The target was a GFA family protein from Nocardia sp. NBC_01388.

Target sequence: MDGKFLSSVLGAQQLRSQVDGGCLCGNIRFSATGAPDFPHLCSCEHCQRLSGAPVMSWVSFPSEGFEWTGPGGEPTWFETFPQICRGFCPSCGSTMASKGDEEGLVGVTMMSLDDHTSLVPERQSFRPNAVPWLPIVGAQD

Starting nanobody, numbered sequentially along the chain: QVQLVESGGGLVQAGGSLRLSCAASGSIFEIAERGWYRQAPGKQRELVAAIYYGDKTTYADSVKGRFTLSRDNAKNTVYLQMNSLKPEDTAVYYCNVEFIRSYWGQGTQVTVSS

Structure prediction before any mutation:
Amino acid sequence: MDGKFLSSVLGAQQLRSQVDGGCLCGNIRFSATGAPDFPHLCSCEHCQRLSGAPVMSWVSFPSEGFEWTGPGGEPTWFETFPQICRGFCPSCGSTMASKGDEEGLVGVTMMSLDDHTSLVPERQSFRPNAVPWLPIVGAQD
Amino acid sequence: QVQLVESGGGLVQAGGSLRLSCAASGSIFEIAERGWYRQAPGKQRELVAAIYYGDKTTYADSVKGRFTLSRDNAKNTVYLQMNSLKPEDTAVYYCNVEFIRSYWGQGTQVTVSS
Repeated sequence: MDGKFLSSVLGAQQLRSQVDGGCLCGNIRFSATGAPDFPHLCSCEHCQRLSGAPVMSWVSFPSEGFEWTGPGGEPTWFETFPQICRGFCPSCGSTMASKGDEEGLVGVTMMSLDDHTSLVPERQSFRPNAVPWLPIVGAQD
Repeated sequence: QVQLVESGGGLVQAGGSLRLSCAASGSIFEIAERGWYRQAPGKQRELVAAIYYGDKTTYADSVKGRFTLSRDNAKNTVYLQMNSLKPEDTAVYYCNVEFIRSYWGQGTQVTVSS
């Protein structure tokens, strides 16, 4: 029953309302009470170089209701493009967040979520920069 | 919110040319991908051409050498110059802006008659 990306989104909209996540080592953690927004893959150069992977997976949450909860507070922010930052854990190196790319939203990597199994990427962005040896996930065929 | 308006579609004979325009309202980050997709009846929507920061462009193999994507940042507009049109280019053409979210125009019909 995998058309259930929508069920996953609807569940969050039904006030089951907090998701949690964090880096590999637990130093940086977060909670979010808003609905997850736009699960997607990205193959831009920044995502590739920062992760060492051909794609990164992302989902956003409203900044309202988003909170850094771990002993390390907020991740360390690196500006990758004017006003756009990527957040990483300085203890373990996990790249896990983005900010500044959309007003009112905080992005997290989907694999930073404690429960990411019900989110299905809607699309892959920057497809022209994708590597040719990895099929595009979620492509319309 | 970003709104996209396509123009320039129409009917043209094979071998002819059309220039599509996509004007955007609202702010678009320079790093965002902008491009054109097309969908023929009964087929999946496919990428035609895309441009992103540093003016890097990508074209579908079927249009390379015939189509040219360009942009005018002052007008917040991207253009698709389509030359040497073939009947198989017949489709609805959609412009797209992609960064975190996808924004799509309503589409403009291109019909190439033999």

Every structure and every verdict on binding here came from computation, not measurement.

The first candidate, F29R in the binder's CDR1, was predicted to bind about as well as the starting design and was not kept. The phenylalanine had rested against target I84, G100 and D101, whereas the arginine touched only D101 and hydrogen-bonded to its backbone. Binder E98 also gained a hydrogen bond to target S125. The new polar contacts may have offset the lost packing.

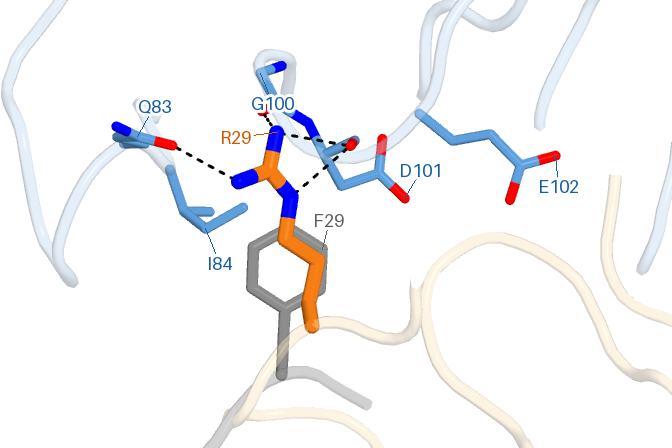
The F29R swap near target I84, G100 and D101, with the old side chain in gray, the new one in orange and target residues in blue. The close-ups each come from a single predicted structure, whose polar contacts are dashed; the text follows the consensus of the predictions, so the two can differ.

Y53L, in CDR2, was predicted to be harmless but no help, so the starting design stood. The tyrosine had made no consistent contact, while the leucine reached target F81. Leucine suits an aromatic neighbor, but binder F29 lost its contact with target I84, perhaps cancelling any benefit.

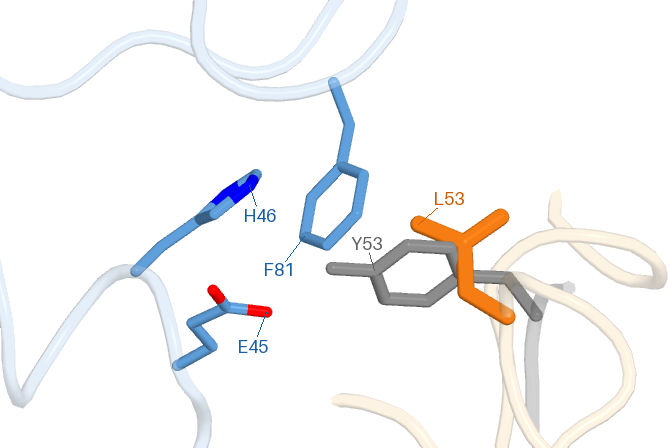
Y53L beside target E45, H46 and F81.

The calculation favored G54D, also in CDR2, and this candidate became the best design so far. Neither glycine nor aspartate made lasting contact with the target. Elsewhere, binder I31 replaced F29 against target I84, and binder E98 gained a hydrogen bond to target S125. Replacing a flexible glycine may have influenced the loop's shape, but the contacts offered no direct explanation.

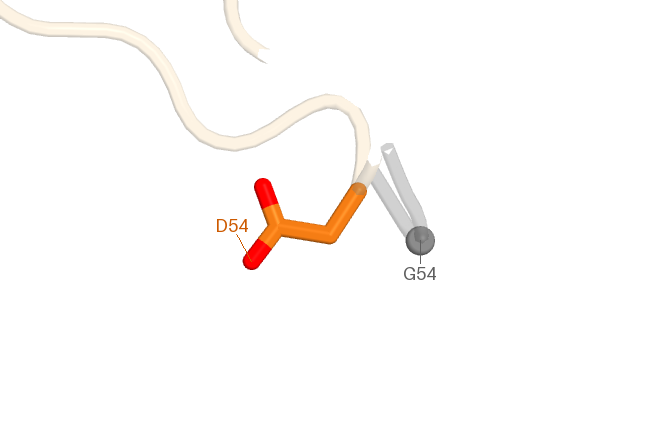
G54D, with no target residue close enough to be drawn.

With D54 carried forward, R101M in CDR3 was predicted to bind more weakly and was dropped. The arginine had formed a salt bridge with target D37 and lain against target L105. Methionine preserved only the nonpolar contact with L105. The binder also shifted on the target, and its I100 lost touch with target D101. The position probably needed a positive charge as well as a long side chain.

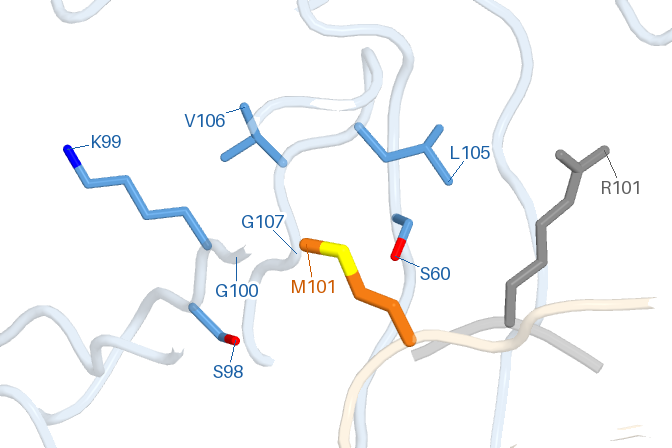
R101M among target residues including S60, G100 and L105.

Next door, S102G was predicted to be harmful relative to the best design so far. Serine had sat against target F38 and hydrogen-bonded to target R123, and glycine did neither. Binder R101 gained a salt bridge to target E102, but binder E98 left target F38 and the backbone of binder I100 lost its hydrogen bond to target S60. Lost packing or a looser CDR3 could have been responsible.

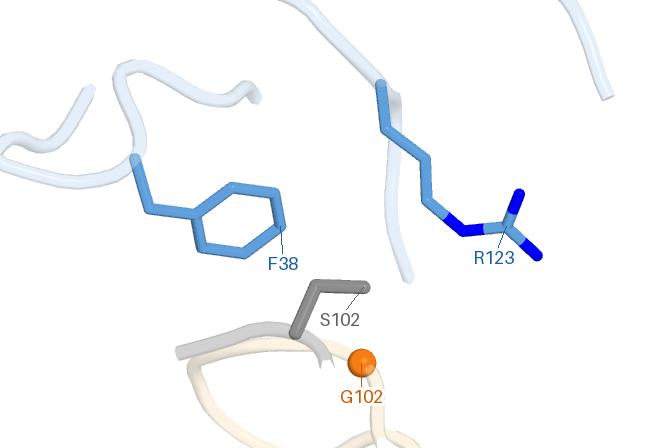
S102G with target F38 and R123.

T58Y, in CDR2, was predicted to bind more tightly and joined G54D in the best design so far. Threonine had only grazed target P128, whereas tyrosine settled against it. Aromatic rings often pair well with proline, so the added reach and flat face plausibly explained the gain. Framework residue L47 of the binder also met target R127, while binder I100 lost contact with target D101.

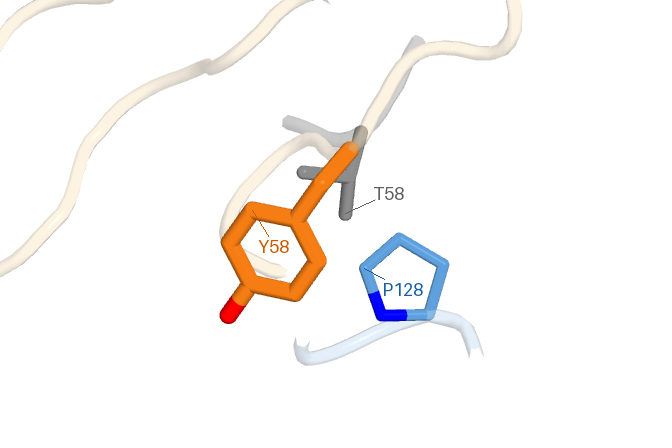
T58Y next to target P128.

Another CDR2 swap, Y52I, was predicted to be helpful and was carried forward too. Both side chains contacted target F126 and P128, so the differences lay elsewhere. Binder E33 gained contacts with target S125 and F126 and a hydrogen bond to the backbone of target R127, although hydrogen bonds from binder E98 to target S125 and from binder I100 to target S60 disappeared. Isoleucine's particular shape may have let E33 sit closer to this target loop.

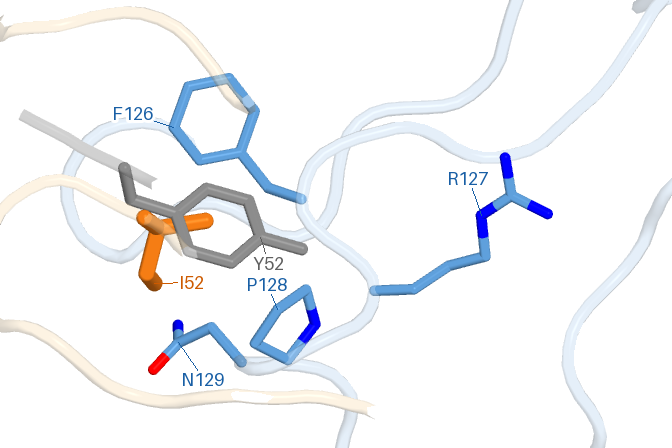
Y52I alongside target F126, R127, P128 and N129.

S102Q was disfavored by the calculation, and serine stayed. Glutamine still touched target F38 and R123 but lacked serine's hydrogen bond to R123. Binder Y37 formed a hydrogen bond to that arginine instead, while binder E98 lost its packing against it and binder Q44 parted from target Q140. The longer side chain may have crowded the area around R123.

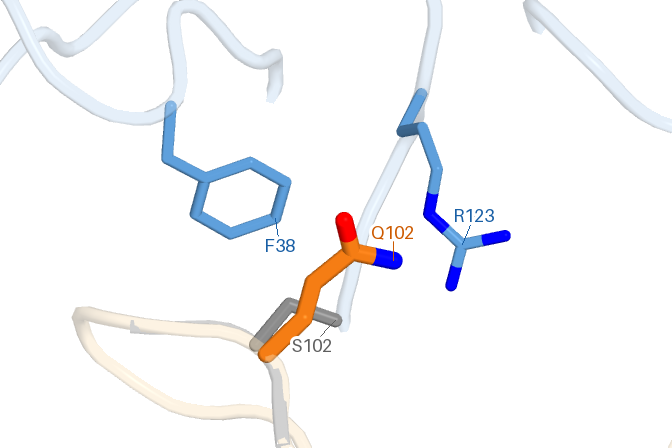
S102Q with target F38 and R123.

The F29P candidate left predicted binding about level with the best design so far and was set aside. By this stage binder F29 had no stable target contact, and proline picked one up with target E102. Other contacts were traded: target F81, for example, gained binder E30 but lost binder F99. Since residues as different as arginine and proline were tolerated, position 29 seemed to contribute little.

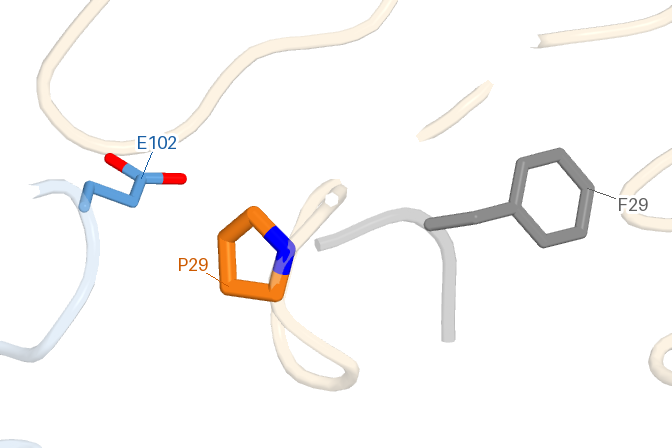
F29P near target E102, with the old binder laid onto the new pose.

A32S, in CDR1, was neither favored nor disfavored, so alanine remained. Both residues merely brushed target F126, and the added hydroxyl found no partner on the target. Binder I100 lost contact with target L105 at no evident cost.

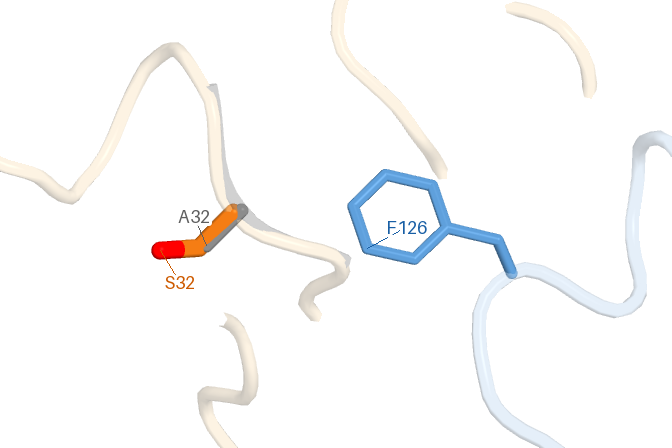
A32S beside target F126.

S102A was predicted to be harmless, though it did not displace the best design so far. Alanine kept the contact with target F38 and gave up the hydrogen bond to target R123, while the backbone of binder I100 regained its bond to target S60. Read alongside glycine and glutamine, this suggested that size mattered more than the hydroxyl: position 102 needed enough side chain to meet F38, but not much more.

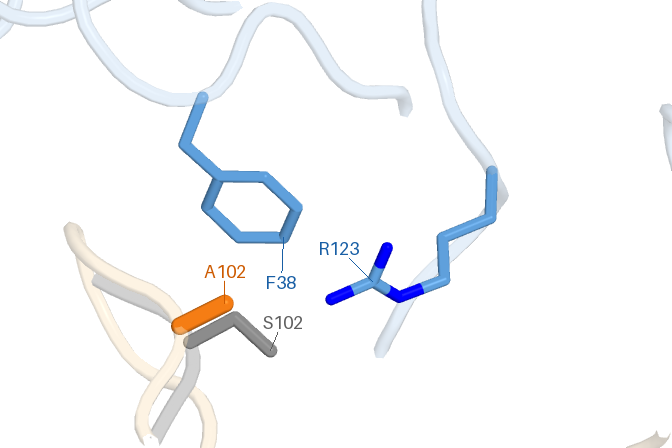
S102A with target F38 and R123.

The CDR3 swap I100L made no appreciable difference to predicted binding and was not adopted. Leucine retained isoleucine's contact with target L105, added one with target S98 and made a backbone hydrogen bond to target S60. Either aliphatic shape seemed to fit, and extra contacts did not by themselves mean a better design.

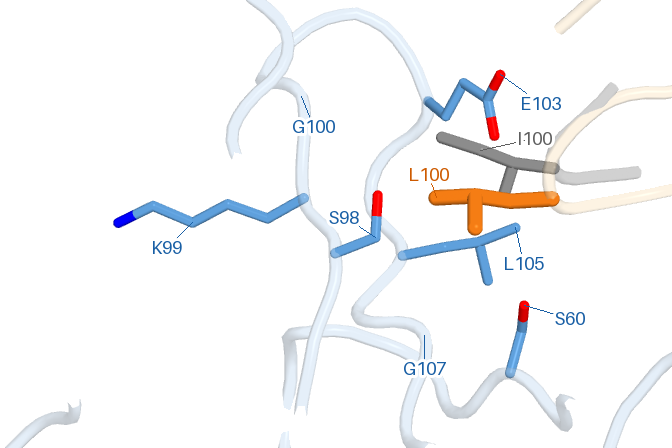
I100L among target residues including S60, S98 and L105.

With E98G, also in CDR3, the nanobody was predicted to bind far worse than the best design so far. Glutamate had lain against target F38, R123 and S125 and formed a salt bridge with R123. Glycine managed only a glancing contact with target F126. With no other contacts changing, the large penalty probably reflected the loss of both charge pairing and packing, though this swap could not separate the two.

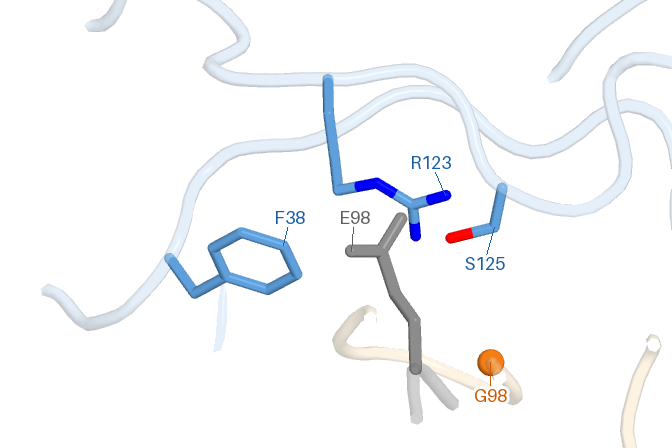
E98G near target F38, R123 and S125.

The calculation disfavored T57I in CDR2, and threonine was retained. Either residue only skimmed target P128, but the surrounding contacts rearranged. Binder I52 and Y53 reached target N129, and Y53 hydrogen-bonded to the backbone of target E45. Meanwhile binder Q44, A50 and Y53 lost their respective contacts with target Q140, P128 and F81. The penalty may therefore have come indirectly, from the way CDR2 sat.

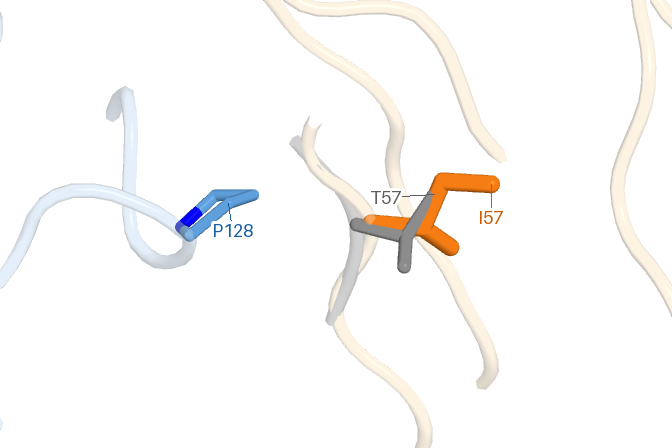
T57I next to target P128.

Y103H, in CDR3, was predicted to be neutral and was not kept. Tyrosine had hydrogen-bonded to target E103, and histidine bonded to the adjacent E102 instead. Binder I100 also exchanged target L105 for target D101. This acidic patch apparently accepted either hydrogen-bond donor.

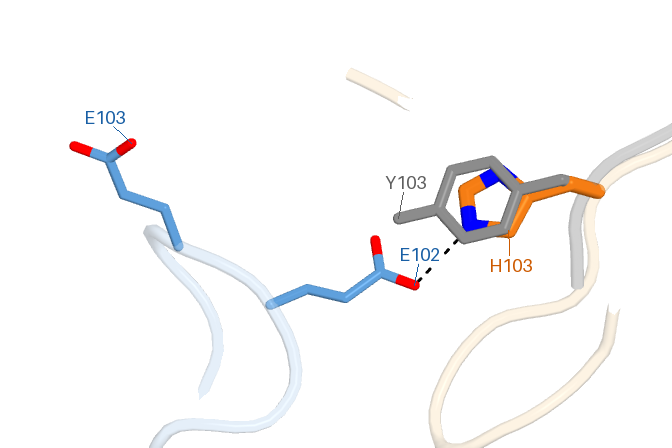
Y103H with target E102 and E103.

The I52L candidate was predicted to bind more weakly than the best design so far. Leucine touched target F126 and P128 just as isoleucine had, but binder Q44 and I100 lost their contacts with target Q140 and L105, respectively. The local contacts did not explain the result. Because isoleucine outranked both tyrosine and the equally sized leucine, its branching close to the backbone may have mattered more than size alone.

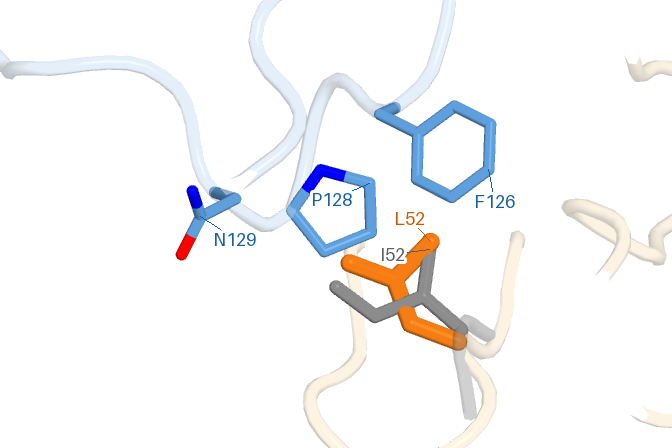
I52L alongside target F126, P128 and N129.

E33G, in CDR1, was predicted to be very harmful. Glutamate had nestled against target S125 and F126 and hydrogen-bonded to the backbone of F126 and R127, whereas glycine scarcely reached F126. The binder shifted, separating its L47 from target R127 and its I52 from target P128. New hydrogen bonds from binder Y58 to target N129 and from binder E98 to the target F126 backbone did not compensate. A carboxylate is well suited to accepting bonds from backbone amides, and this one probably held the binder in register with the loop.

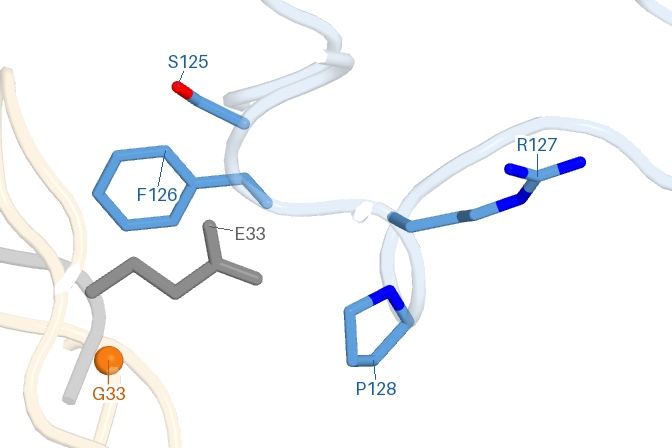
E33G beside target S125, F126, R127 and P128.

The best design overall combined G54D, T58Y and Y52I, all in CDR2. It was predicted to bind far better than the starting nanobody, and its interface was modelled with confidence.

Final sequence: QVQLVESGGGLVQAGGSLRLSCAASGSIFEIAERGWYRQAPGKQRELVAAIIYDDKTYYADSVKGRFTLSRDNAKNTVYLQMNSLKPEDTAVYYCNVEFIRSYWGQGTQVTVSS

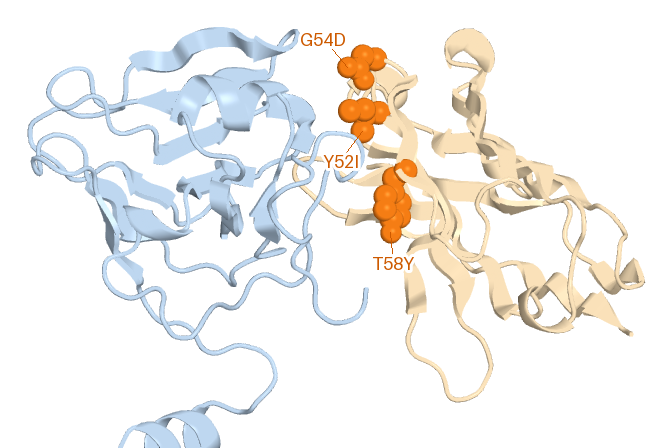
The whole final complex, with the target in pale blue, the binder in pale orange and the changed side chains I52, D54 and Y58 as orange spheres.

Taken together, the predictions favored a binder that gripped the target loop from R123 to N129. Two binder glutamates appeared to carry the interface: E33, bonded to the backbone of target F126 and R127, and E98, paired with target R123. Around them, the calculation preferred isoleucine at binder position 52 against target F126 and P128, an aromatic tyrosine at 58 against target P128, a positive arginine at 101 facing target D37, and a small serine or alanine at 102 beside target F38. Aspartate at binder position 54 was favored without any steady target contact.

Binder positions 29, 32, 53, 100 and 103 tolerated the swaps tried but gained nothing from them. The predictions argued most strongly against stripping the side chain from binder E33 or E98. They also disfavored uncharged methionine at 101, glycine or the bulkier glutamine at 102, leucine in place of isoleucine at 52, and isoleucine at 57.